A tyrosine on a β-strand, flanked by isoleucines and a methionine, marked the site addressed on the target, a MOSC domain-containing protein from Bacteroidota. The binder was a helical miniprotein of 94 residues. All structures and binding effects described here were computed, and none was measured.

Target sequence: MGKVIGIAGKEKKGTEMVVYASAKASFEHGIGDDYRGARKDDKQVSIMTIESWNRVCEELKRKIHWTKRKANIIIEGIDLENSIGDILKINDFYIEITGELIPCDAMDEVSKGLKQALTPNWRGGVFGKIISEGLIHEGDRVTLMERT

Starting binder sequence: NEEEEEEDSQFWKRLREEVPSMSPRDRRRVKLLLHAIFDFVEEFKENGVEKSVLEEVLRELMREFGDSPLGREIIEHFRRYLDRKYEKLERERQ

Backbone model:
Amino acid sequence: MGKVIGIAGKEKKGTEMVVYASAKASFEHGIGDDYRGARKDDKQVSIMTIESWNRVCEELKRKIHWTKRKANIIIEGIDLENSIGDILKINDFYIEITGELIPCDAMDEVSKGLKQALTPNWRGGVFGKIISEGLIHEGDRVTLMERT
Amino acid sequence: NEEEEEEDSQFWKRLREEVPSMSPRDRRRVKLLLHAIFDFVEEFKENGVEKSVLEEVLRELMREFGDSPLGREIIEHFRRYLDRKYEKLERERQ
């Protein structure tokens, strides 16, 4: 059993992430008004865990806010390693996990060594695609269901 | 096995591609059906379930959602999934 810790979106290319207390999960935009969620591909939503982020910050001996990963959702209490094809239930809506969110060189512009620290064990998070629409709130229950 | 994984993957891919173009009514029915199924799967994983209970749940889902081809297809997909999981659990208890 897991929990939503934070929700964020990037409304325009080149702008900072906006943190939401709640947001719509929609077929058109993914999370909130995130410009990346309007793409017509399998990388609509990005999801990471606070456990992985804390481990990365511990290894780097730095405090970096999780939104610097630019992920839409950060969750607690779910293991995302090897989860391609699984279904993430958040409150009353569903996301299929479609791929690993591989860190890129831009992470080292945030903090030296961040790309490498994010690389092992799926620490960088996952991509997903919305299967049903709903609302997401901080504190919502999260369950990972294996694909049927 | 690999054939089952590919079939399951293609089912979910088709579902996520088709749902956005459905009518609002059909979207709501798909959402309700998925809620019922996933609630049952959570119960099964936490507490185990006798096969008679599984069969009763599947009958009730068919009664409520089986009036459409899509509803029948979703239920049948989950029947196959749950049958595989039940059989695996029974072997592990041996």

Each variant was built on the template, meaning the best design at that point, initially the starting binder. All substitutions were in the binder.

Introduced into the template, histidine in place of Lys31 and isoleucine in place of Phe38 produced a large loss in predicted binding. On helix 2, Lys31 had formed a salt bridge with target Asp92, while Phe38 had rested against target Ile87, Tyr94 and Met145. The variant could not be placed reliably, but both shorter side chains may have fallen short of these partners.

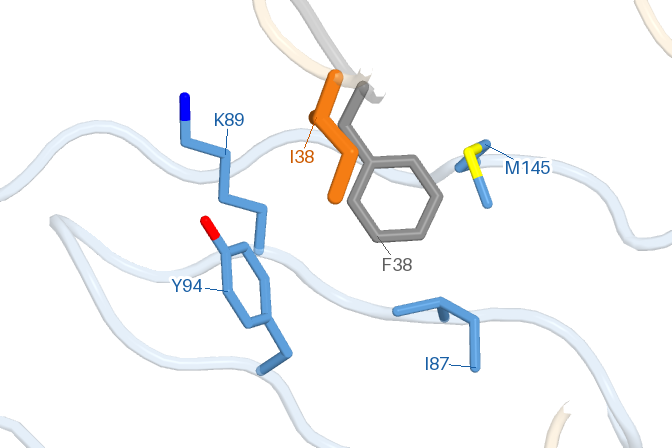
Isoleucine in place of Phe38 near target Ile87, Lys89, Tyr94 and Met145, with the old side chain gray, the new one orange and target residues blue. The close-ups each come from a single predicted structure, whose polar contacts are dashed; a bond that most other predictions lack is treated as absent in the text.

Leucine in place of Arg16, with phenylalanine in place of Leu34, compromised predicted affinity. Arg16 on helix 1 had paired with target Asp42 and Glu96, salt bridges that leucine cannot make. Leu34 on helix 2 had lain against target Tyr94, where a ring may fit less well. The new binding geometry was uncertain.

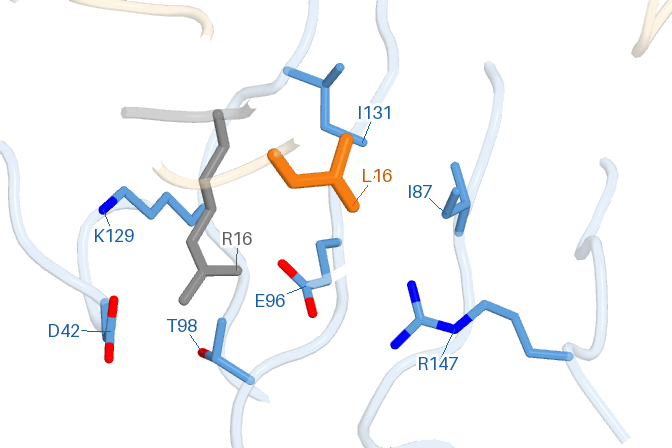
Leucine in place of Arg16, near target Asp42, Glu96, Lys129 and Ile131.

The model suggested that phenylalanine in place of His35 and tryptophan in place of Phe78 left affinity far lower than before. His35 on helix 2 had hydrogen-bonded to target Tyr94, whereas Phe78 on helix 4 had no steady partner. No dependable complex emerged, although the loss of a polar group beside the tyrosine was a plausible cause.

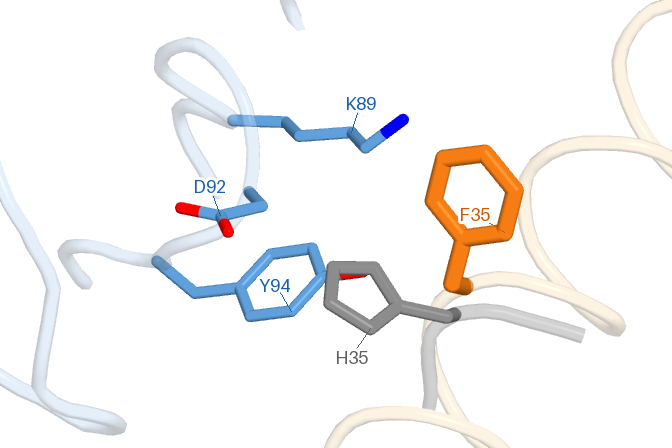
Phenylalanine in place of His35, near target Lys89, Asp92 and Tyr94.

For glutamate in place of Trp12 and methionine in place of Val19, the prediction was much poorer binding. These helix 1 positions had covered nonpolar target residues, Trp12 meeting Ile87 and Ile131, and Val19 meeting Phe27. The variant's position was unresolved, but a carboxylate would be expected to suit the isoleucines poorly.

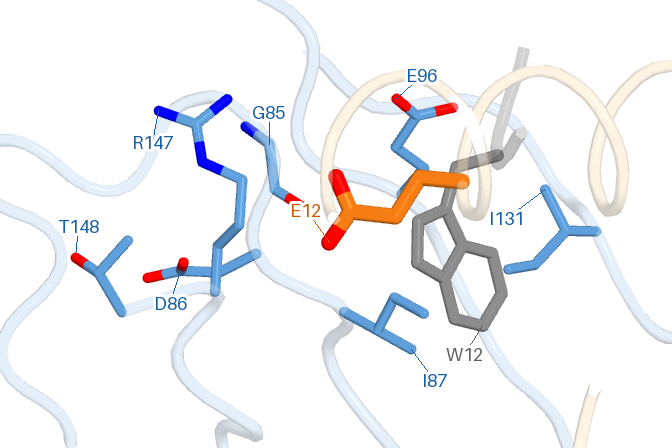
Glutamate in place of Trp12, near target Ile87, Glu96 and Ile131.

With methionine in place of both Leu34 and Lys85, computed affinity fell relative to the template. Leu34 had contacted target Tyr94, and Lys85 on helix 4 had only grazed target Glu146. Without a reliable structure, the cause remained unclear.

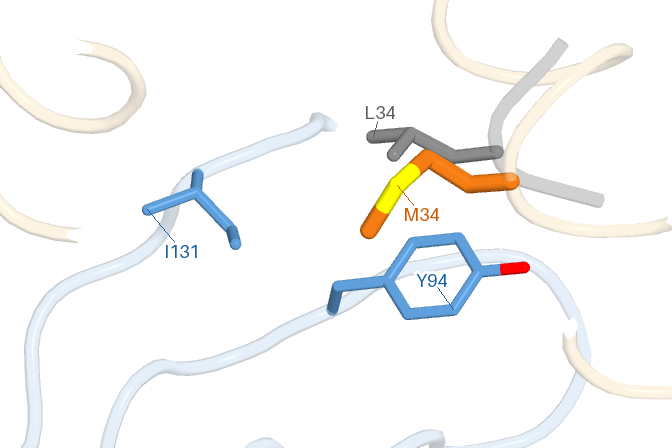
Methionine in place of Leu34, near target Tyr94 and Ile131.

Leucine in place of Glu42 and asparagine in place of Tyr81 produced a loss in modelled binding. Glu42 on helix 2 had hydrogen-bonded to target Thr143, and Tyr81 on helix 4 had leaned on target Glu146. Leucine cannot make that bond and asparagine offers less surface, so either could have mattered, though no clear arrangement was obtained.

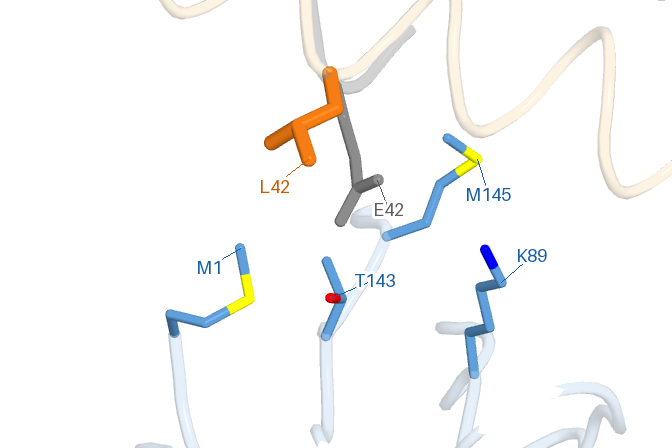
Leucine in place of Glu42, near target Met1, Lys89, Thr143 and Met145.

Glutamine in place of Arg27, with asparagine in place of His77, greatly boosted predicted affinity. Gln27 on helix 2 kept the contact with target Phe27, and Asn77 on helix 4 brushed target Met145, where histidine had made no steady contact. Elsewhere, binder Arg16 reached target Thr98 and binder Lys45 reached target Met1, while binder Asp39 lost its salt bridge to target Lys89. The local changes hardly explained so large a gain, which may have reflected better overall seating. Both substitutions entered the template.

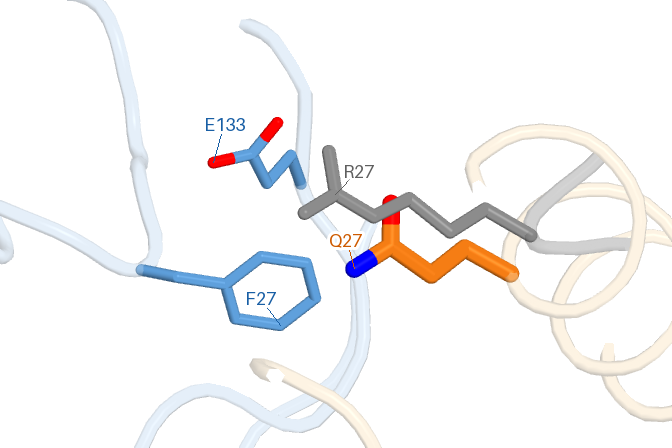
Glutamine in place of Arg27, near target Phe27 and Glu133.

According to the model, methionine in place of Phe38 and lysine in place of Tyr81 left affinity far lower. Phe38 had sat among target Ile87, Lys89, Tyr94, Thr143 and Met145, and Tyr81 against target Met145 and Glu146. The variant found no convincing placement, perhaps because flexible chains could not replace the broad rings.

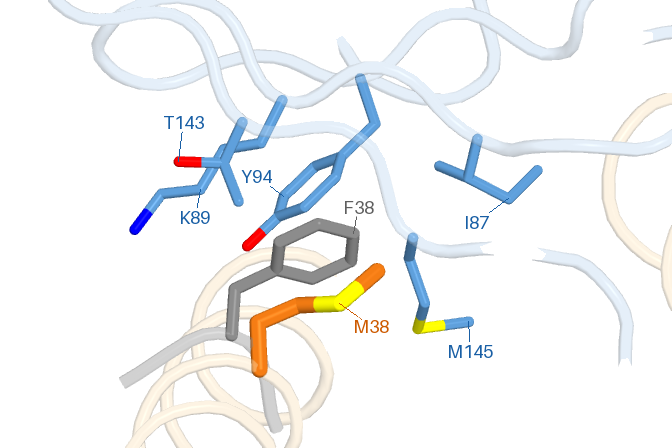
Methionine in place of Phe38, near target Ile87, Lys89, Tyr94, Thr143 and Met145.

The predicted result of aspartate in place of His35 and lysine in place of Glu64 was improved binding. Asp35 retained both backbone and side-chain hydrogen bonds to target Tyr94, but gave up histidine's packing against that residue and target Asp92. Binder Lys31 also lost its salt bridge to Asp92, and position 64 on helix 3 had no steady target contact before or after. The contacts did not account for the gain. Both substitutions were carried forward.

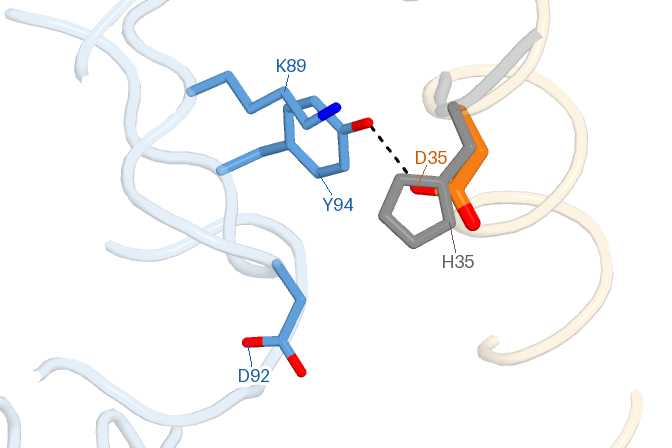
Aspartate in place of His35, near target Lys89, Asp92 and Tyr94.

With asparagine in place of Leu34 and histidine in place of Phe78, predicted affinity fell sharply. Leu34 had pressed against target Tyr94 and hydrogen-bonded to it through the binder backbone, while Phe78 had skimmed target Met145. More polar side chains probably suited these surfaces less well, although the complex could not be modelled with confidence.

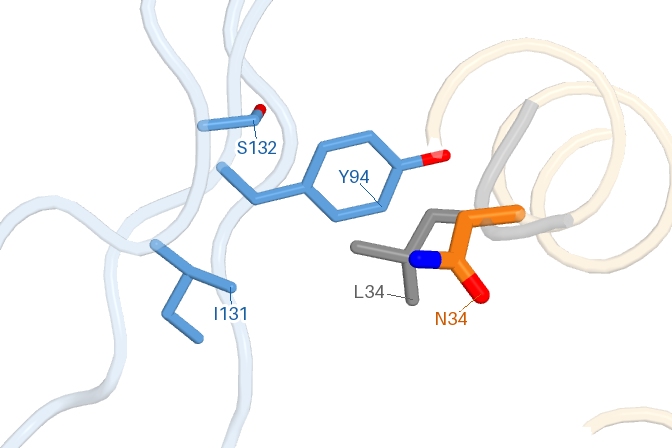
Asparagine in place of Leu34, near target Tyr94, Ile131 and Ser132.

Introducing aspartate in place of Ser9 and serine in place of Asp35 produced a large loss in computed binding. On helix 1, Asp9 turned a marginal contact with target Arg147 into a salt bridge. Ser35, however, held target Tyr94 only through the binder backbone, suggesting that the lost side-chain hydrogen bond outweighed the new charge pair.

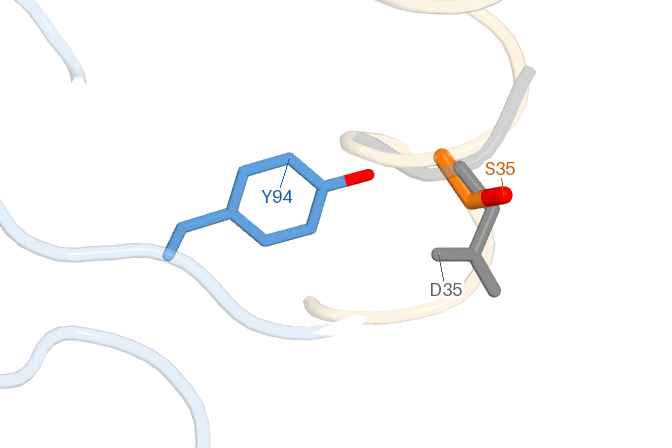
Serine in place of Asp35, beside target Tyr94.

Phenylalanine in place of Asp35, with methionine in place of Phe38, severely compromised predicted affinity. The pair removed both a hydrogen-bonding side chain and an aromatic neighbour from target Tyr94. No trustworthy structure resulted, and the two effects could not be separated.

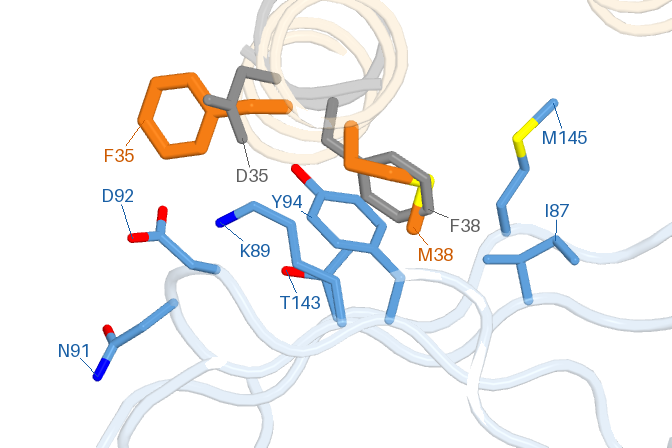
Phenylalanine in place of Asp35 and methionine in place of Phe38, near target Ile87, Asp92, Tyr94 and Met145.

The model indicated that threonine in place of Val19 and glutamate in place of Asp35 left affinity much lower. Thr19 kept valine's contact with target Phe27 and added packing against target Ile131 and a hydrogen bond to its backbone. The longer Glu35 lost the side-chain bond to target Tyr94 and approached the like charge of target Asp92, a likely penalty. Binder Arg16 and Gln27 also parted from target Thr98 and Phe27, respectively.

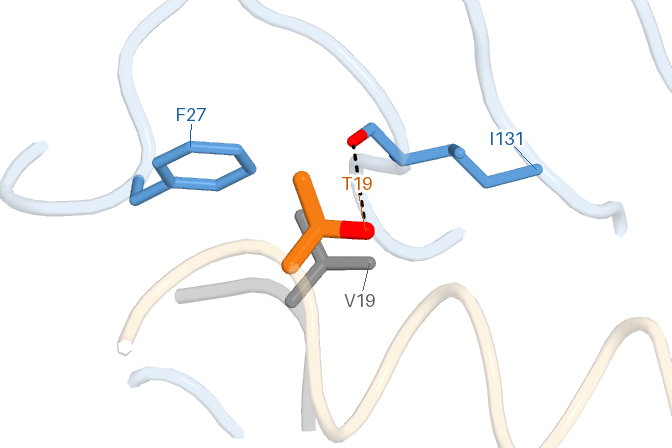
Threonine in place of Val19, near target Phe27 and Ile131.

For arginine in place of Ser9 and leucine in place of Val30, the prediction was improved binding. Arg9 lacked even serine's faint contact with target Arg147, and Leu30 on helix 2, like valine, only grazed target Ile131. Binder Phe78 now settled against target Met145, so the benefit may have been indirect. The template took on both substitutions.

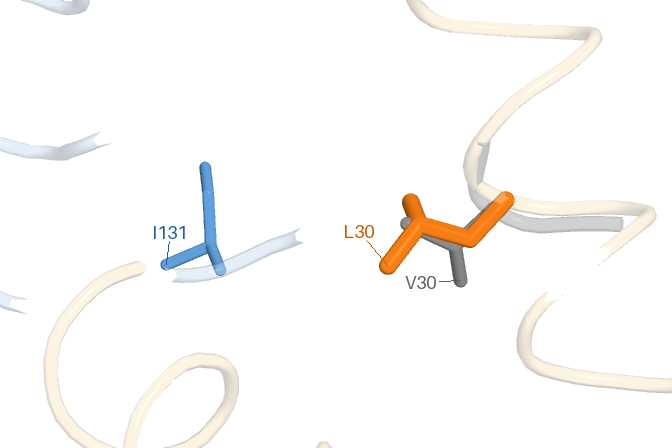
Leucine in place of Val30, near target Ile131.

With methionine in place of Phe38 and leucine in place of Lys85, modelled affinity dropped steeply. Met38 kept most of the ring's partners but lost target Ile87, and Leu85 gave up a light contact with target Glu146. Binder Val41 and Phe78 left target Met145, and binder Glu42 lost a salt bridge to target Lys89. The ring may therefore have supported the surrounding interface.

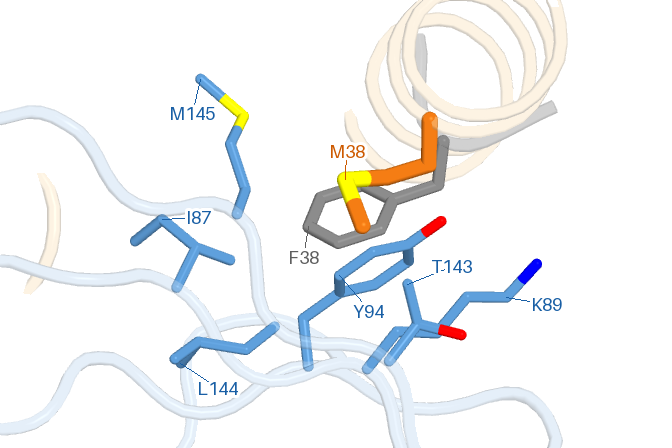
Methionine in place of Phe38, near target Ile87, Tyr94, Thr143, Leu144 and Met145.

Glutamate in place of Pro20 and arginine in place of Lys31 produced a loss in predicted binding. Glu20 on helix 1 stayed against target Phe27 and added a salt bridge to target Lys40. Arg31 kept lysine's hydrogen bond to the backbone of target Asp92, adding a salt bridge to that residue and a bond to the backbone of target Glu133. These additions did not explain the decline, although binder Glu42 and Phe78 lost their packing against target Met1 and Met145, respectively.

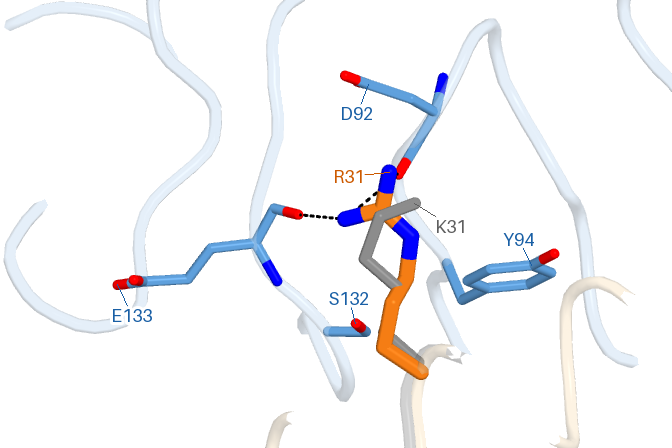
Arginine in place of Lys31, near target Asp92, Tyr94, Ser132 and Glu133.

The best design overall carried the substituted residues Arg9, Gln27, Leu30, Asp35, Lys64 and Asn77. It was predicted to bind far better than the starting binder, with a confidently modelled interface.

Final binder sequence: NEEEEEEDRQFWKRLREEVPSMSPRDQRRLKLLLDAIFDFVEEFKENGVEKSVLEEVLRELMRKFGDSPLGREIIENFRRYLDRKYEKLERERQ

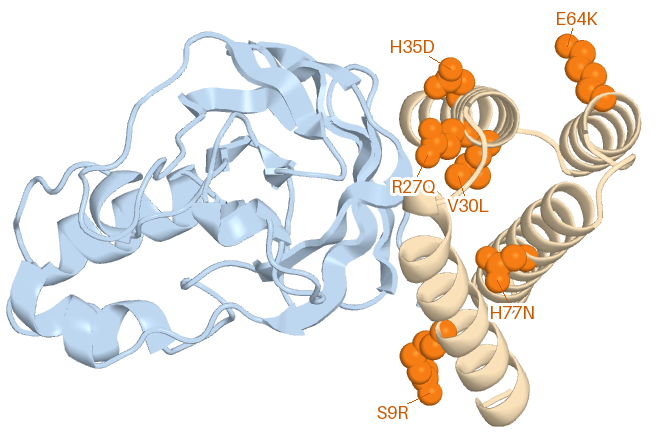
The whole final complex, with the target pale blue, the binder pale orange and side chains that differ from the start as orange spheres.

Because substitutions came in pairs, preferences at single positions remained inferences. The predictions favored a helix 2 that surrounded target Tyr94 with leucine at 34, phenylalanine at 38 and a side chain at 35 able to hydrogen-bond to it, as aspartate and histidine did. On helix 1, they favored Trp12 against target Ile87, nonpolar Val19 and Pro20 against target Phe27, and positively charged Arg16 facing target Asp42 and Glu96. Binder Val41, Phe78 and Tyr81 supplied nonpolar cover for target Met145, while acidic binder Glu42 engaged target Lys89 and Thr143. The predictions disfavored variants that removed the ring at 38, replaced Leu34, put an acid at 12 or gave up the side-chain hydrogen bond at 35, and extra peripheral salt bridges were no guarantee of better computed binding.